The target was SGO_1052, a small UPF0223 family protein from Streptococcus gordonii. Its binding site joined an extended loop at the N-terminus to a neighboring helical surface.

Target sequence: MNKNYSYPLDLSWSTEELASVLSFLNDVEKAYESKVSAQQLLGSYAVFKEVVPSKAEEKRIGREFESVSGYSLYRAVQAAKNTEKGMISLGK

The starting binder was a nanobody of 117 residues: QLQLVESGGGLVQAGGSMRLSCAASGSLSGYLVGWHRQAPGKQRELVAAIFRRMLLYDDSVKGRFTISRDNTKNTVYLQMNSLKVEDTAVYYCARRDVDDRGAPDYWGQGTQVTVSS

Backbone model:
Amino acid sequence: MNKNYSYPLDLSWSTEELASVLSFLNDVEKAYESKVSAQQLLGSYAVFKEVVPSKAEEKRIGREFESVSGYSLYRAVQAAKNTEKGMISLGK
Amino acid sequence: QLQLVESGGGLVQAGGSMRLSCAASGSLSGYLVGWHRQAPGKQRELVAAIFRRMLLYDDSVKGRFTISRDNTKNTVYLQMNSLKVEDTAVYYCARRDVDDRGAPDYWGQGTQVTVSS
């Protein structure tokens, strides 16, 4: 359940770009494992989209993340959009 | 200020193994901790990183290198197996706060790894 997993991210990104992607993935994890504000998740998502503007690439990253974590980027972003203000919690 | 001290480097024959340690003066939990290497005449490159439960590896080291963390000792390790001459480099550990872009990165002084044929 809380085991480490190897995740195939592009290590050719700059450290800044990698951090942006990880910040968003961390917010998705928080949405499932505890809670995160909708505004915070949408903010990190916007920065993530600057690194990964392609919808096809975003979907690829999401499939790989869900495969190793069980957490859906799509569901987290949709929940945040539907909430607008307030906290989201998907795993409770 | 956070201090990072790498250790465990040295001379090893190709095919051999070596374990690097990065000891921190403070918490590494919740941060992106990476092992970078810089070979002579080349740019420094990230080869492995750990962030929360995520383990990240460059393709050149997958299956040969394993990153791990012991939060009770504030230490991150890099187990290097099946070493090749091209793994020769100075290895640095670094800590980054992925959520605070204004926060500084912290770097260790590096440890030399030399792989002889």

All structures and binding effects here were computed rather than measured, and could be mistaken. Numbering runs sequentially along each chain, not by an antibody scheme.

At the start, the binder's CDR2 loop paired its backbone with target Y5 and Y7, while CDR3 lay against the helix around target A19 and S23. Each round mutated the best design so far, called the reference.

Round 1 changed R to H at position 53 in CDR2, and predicted binding held steady. The arginine had formed salt bridges with target E29 and E33. Histidine gave these up but hydrogen bonded to target N4 and the backbone of M1 and N2, apparently an even trade. The reference stayed.

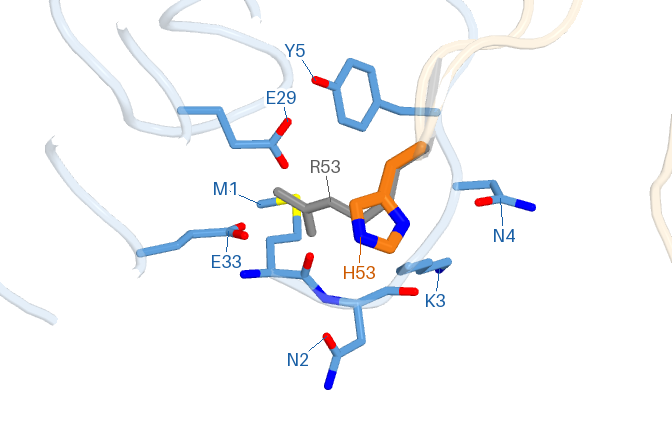
R to H at position 53, with the old side chain gray, the new one orange, and target M1 through Y5, E29 and E33 blue. Here and below, any dashes link polar atoms that lie close in one sampled model; the description keeps to bonds found in a majority of the models.

In round 2, the computed outcome for F to Y at position 51 in CDR2 was a loss. Phenylalanine had rested against target L22 and N26, whereas tyrosine kept only L22, and binder D99 lost its hydrogen bond to target S23. The added hydroxyl may have fitted poorly against the helix, and F51 remained.

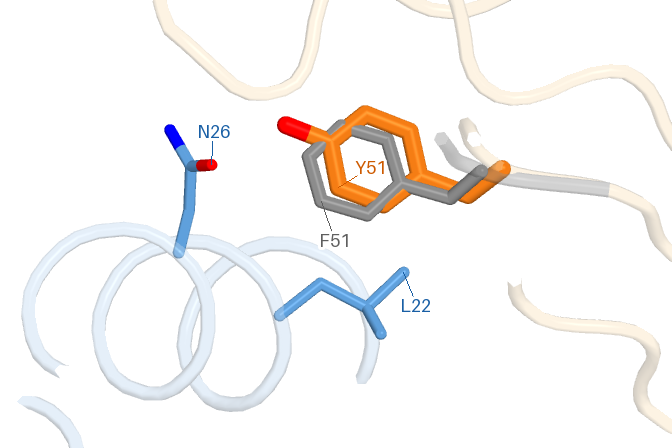
F to Y at position 51, beside target L22 and N26.

Round 3 tried R to K at position 52 in CDR2, and modelled engagement improved slightly. Both positively charged residues hydrogen bonded to target N26 and formed a salt bridge with E29, so the contacts did not explain the small advantage. K52 entered the reference.

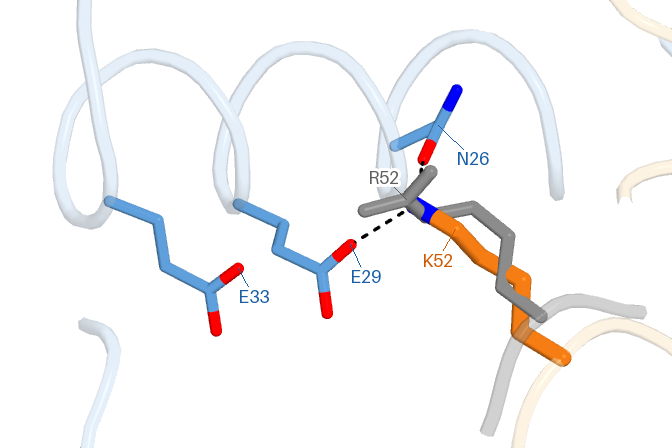
R to K at position 52, with target N26, E29 and E33.

With R to H at position 53 on this new reference, round 4's complex was expected to form about as readily. Histidine again exchanged the salt bridges for hydrogen bonds, here to target N4 and the M1 backbone. Binder R101 also picked up target E16 and S20, but the mutation was not kept.

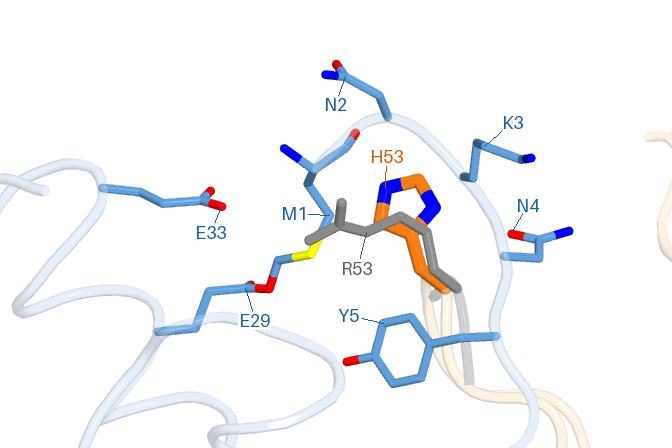
R to H at position 53, near target M1 through Y5, E29 and E33.

Round 5 combined R to H at position 53 with D to R at position 99, and predicted binding was about level with the reference. Histidine once more bonded to target N4. In CDR3, the aspartate's hydrogen bond to target S23 gave way to a glancing touch from arginine, suggesting that this bond was dispensable here. Neither mutation went forward.

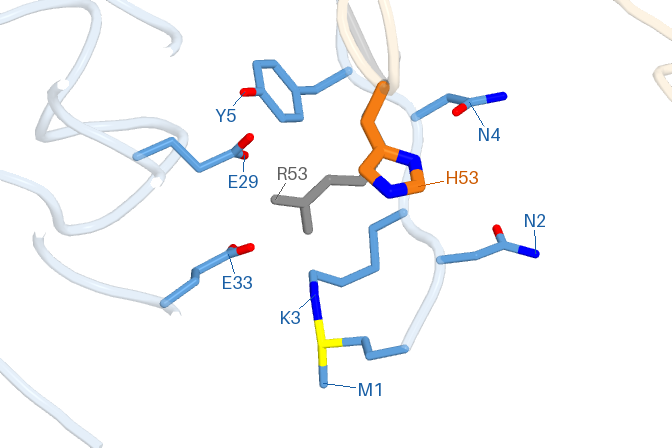
R to H at position 53, with target residues including N4, Y5 and E29.

For L to T at position 55 in round 6, the computed result was a loss. This CDR2 leucine had lain against target N4 and Y5. Threonine preserved the backbone pairing and added a bond to target S6, but no longer packed against Y5. A shorter, more polar side chain probably covered the loop less well, and L55 stayed.

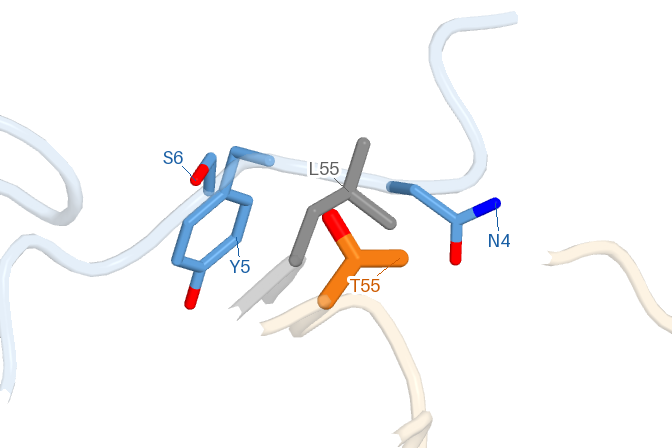
L to T at position 55, alongside target N4, Y5 and S6.

Round 7 changed L to Y at position 56 in CDR2, which reduced modelled engagement. Leucine had nestled among target Y7, L9, L11 and L18. Tyrosine reached W13 and hydrogen bonded to the L11 backbone but left Y7, while binder K52 lost its salt bridge to target E29. The larger ring may have displaced CDR2, and it was dropped.

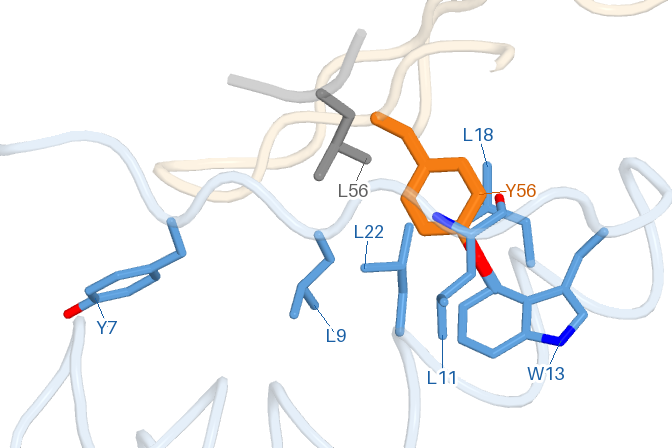
L to Y at position 56, among target Y7, L9, L11, W13, L18 and L22.

After D to E at position 105 in round 8, the complex was predicted to form more readily. This CDR3 aspartate had only grazed target T15, whereas glutamate settled against it. With the charge unchanged, the extra methylene group plausibly supplied the reach. E105 joined K52 in the reference.

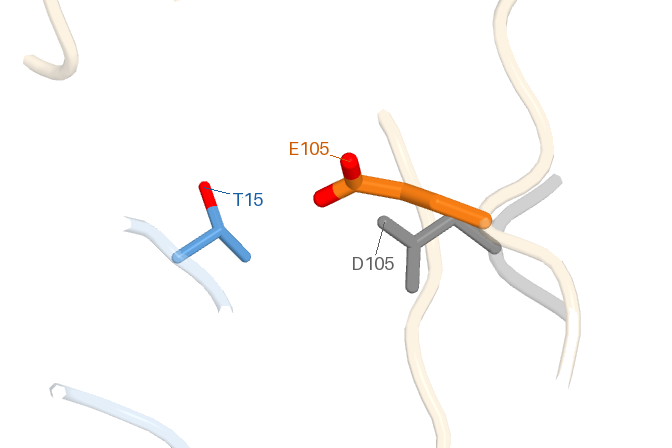
D to E at position 105, next to target T15.

Round 9 tried V to I at position 98 in CDR3, and computed binding held steady. Both branched, hydrophobic side chains sat against target A19, L22 and S23. The extra carbon found no new partner, and binder F51 lost touch with target L22. The reference kept valine.

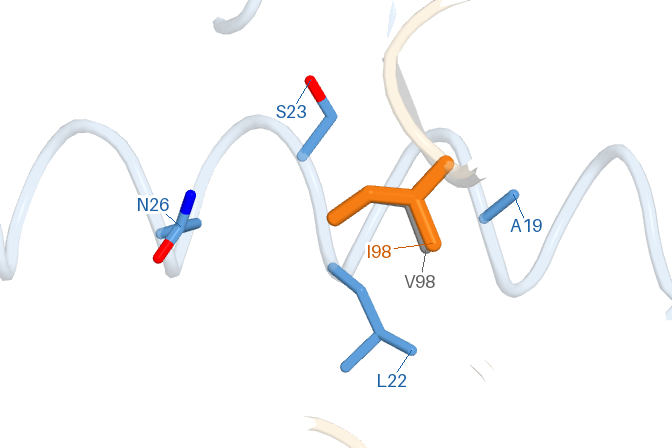
V to I at position 98, facing target A19, L22, S23 and N26.

Round 10 paired R to Q at position 53 with V to F at position 98, and the predicted outcome was a large loss. The binder could not be placed reliably on the target, leaving no new contacts to interpret. Glutamine removed a charge and phenylalanine added bulk against the helix, but their effects could not be separated. Both were discarded.

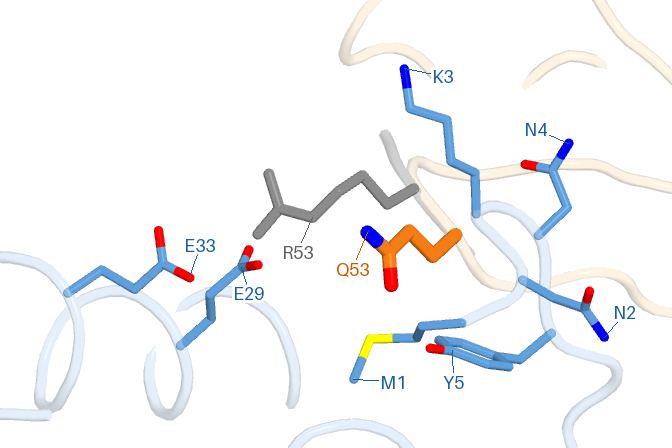
R to Q at position 53, with target M1 through Y5, E29 and E33.

In round 11, M to Y at position 54 in CDR2 lowered modelled engagement. Methionine had fitted among target Y5, Y7, L22 and F65. Tyrosine left Y7 and F65 and hydrogen bonded to E29 and the backbone of L25 and N26. Meanwhile, binder K52 lost its bonds to target N26 and E29, so the rigid ring may have gained partners at its neighbor's expense. M54 stayed.

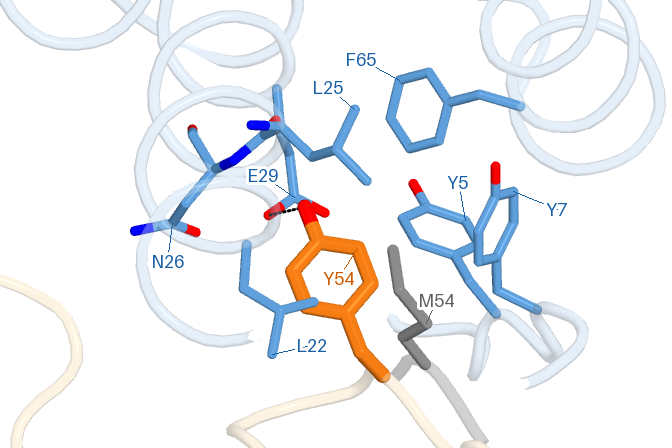
M to Y at position 54, among target Y5, Y7, L22, L25, N26, E29 and F65.

With R to V at position 53 and L to Y at position 55, round 12's complex was expected to form far less readily. Valine could not make the salt bridges to target E29 and E33. Tyrosine hydrogen bonded to target N4 and the backbone pairing survived, but binder M54 slipped off target Y5, and binder L56 off target Y7. Looser packing along the loop may explain the result. Neither mutation was kept.

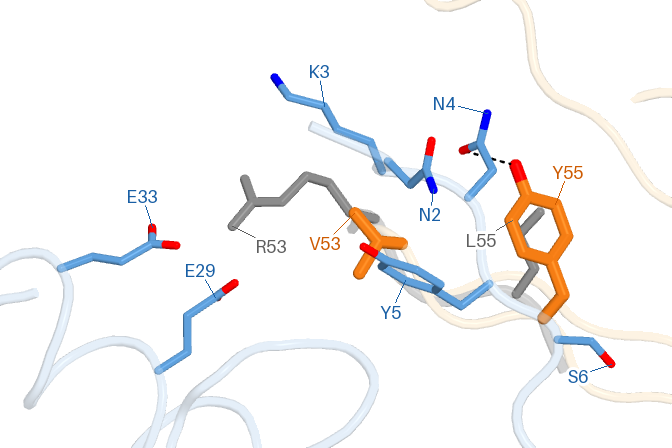
R to V at position 53 and L to Y at position 55, with target N2 through S6, E29 and E33.

Round 13 made L to V at position 32 and R to Y at position 101, and predicted binding deteriorated sharply. In CDR1, the shorter valine kept target L22 but lost L18. In CDR3, tyrosine gained contacts with target A19, S20 and S23 while giving up arginine's salt bridge to E50. Either loss could have mattered, and the reference stood.

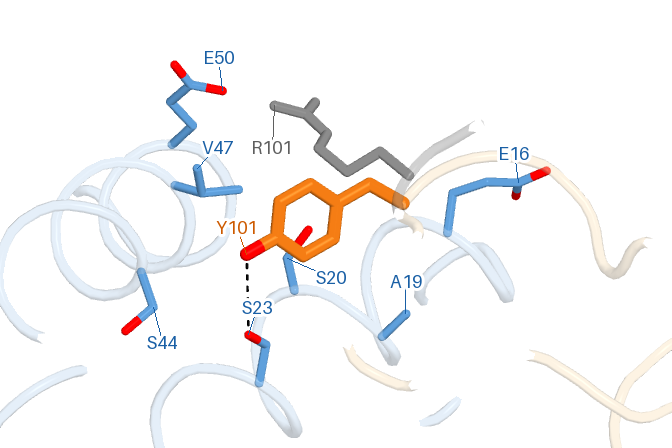
R to Y at position 101, with target residues including A19, S20, S23, V47 and E50.

In round 14, the computed outcome for F to Q at position 51 with L to W at position 56 was a loss. Glutamine still touched target L22 and hydrogen bonded to N26, but binder K52 lost its bonds to target N26 and E29. Tryptophan held target L9 and L11 while abandoning Y7, L18 and L22, perhaps being too large for leucine's place. The pair was set aside.

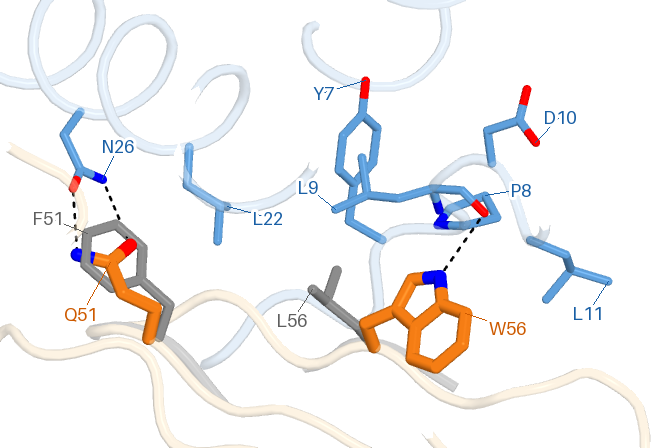
L to W at position 56 and F to Q at position 51, with target Y7 through L11, L22 and N26.

Round 15 combined R to H at position 53 with L to A at position 55, and modelled engagement fell steeply. Histidine retained only its backbone bond to target Y5, alanine lost the backbone bond to Y7, and binder M54 came away from target Y5 and F65. Since histidine had been tolerated earlier, the tiny alanine was a plausible cause, though it was never tested alone. The reference was unchanged.

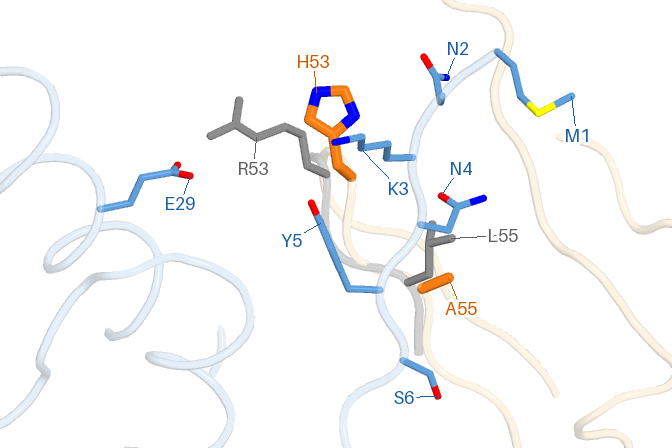
R to H at position 53 and L to A at position 55, with target M1 through S6 and E29.

With R to H at position 53 and D to S at position 97, round 16's complex was predicted to form more readily. Histidine lay against target N2 and Y5 and again traded the salt bridges for a hydrogen bond to N4. In CDR3, aspartate had made no lasting target contact. Serine brushed target A19, and binder R96 now packed against that residue too. Histidine alone had been neutral on earlier references, hinting at a role for serine, but only the pair could be credited. Both entered the reference.

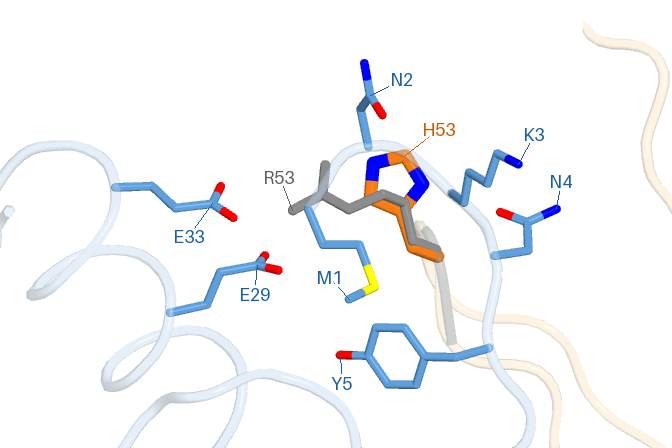
R to H at position 53, beside target M1 through Y5, E29 and E33.

Round 17 tried M to W at position 54 with R to W at position 101, and computed binding deteriorated greatly. Binder W54 touched a broad stretch of the target, but its neighbor L55 lost its packing on target Y5 and its backbone bond to Y7. Binder W101 hydrogen bonded to target S20 in place of arginine's contacts with V47 and E50. Crowding in CDR2 and the missing salt bridge may both have contributed, and neither mutation was retained.

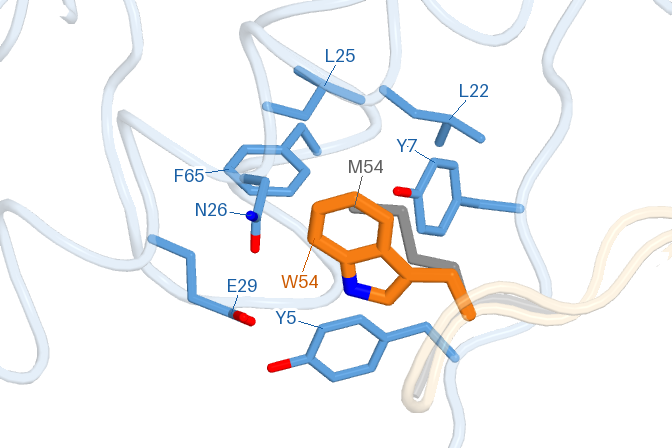
M to W at position 54, among target Y5, Y7, L22, L25, N26, E29 and F65.

The best design overall came from round 16, carrying R to K at position 52, R to H at position 53, D to S at position 97 and D to E at position 105. It was predicted to bind far better than the start, with a confidently modelled interface.

Final sequence: QLQLVESGGGLVQAGGSMRLSCAASGSLSGYLVGWHRQAPGKQRELVAAIFKHMLLYDDSVKGRFTISRDNTKNTVYLQMNSLKVEDTAVYYCARRSVDDRGAPEYWGQGTQVTVSS

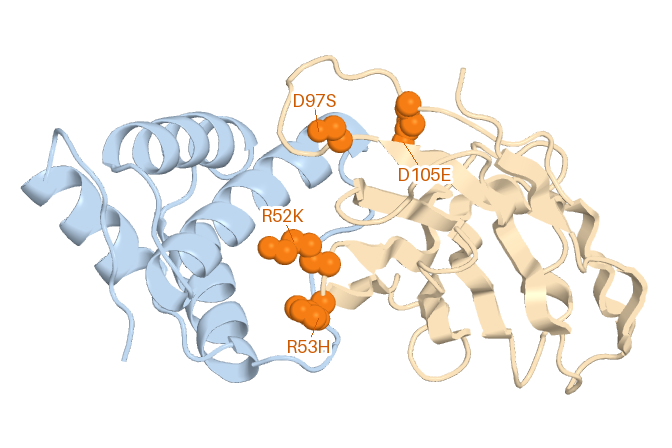
The whole final complex, with the target pale blue, the binder pale orange and the side chains that differ from the start as orange spheres.

Against this target, the predictions favored a CDR2 whose backbone paired with target Y5 and Y7, supported by hydrophobic side chains of fitting size. That meant binder F51 against the helix, flexible M54 reaching target F65, L55 covering the loop, and L56 among the target's leucines, with binder L32 alongside. Binder position 52 suited a positive charge near target E29, with lysine slightly ahead, and position 53 accepted arginine or histidine.

In CDR3, they favored valine or isoleucine at 98, glutamate at 105 reaching target T15, and serine at 97 when paired with histidine at 53. Binder R101, facing target E50, looked worth keeping, although it was only ever replaced alongside another mutation. The changes to avoid were aromatic rings at 54 or 56, smaller side chains at 55 and added polarity at 51. Several of these made new hydrogen bonds, but predicted binding still fell as the existing packing came apart.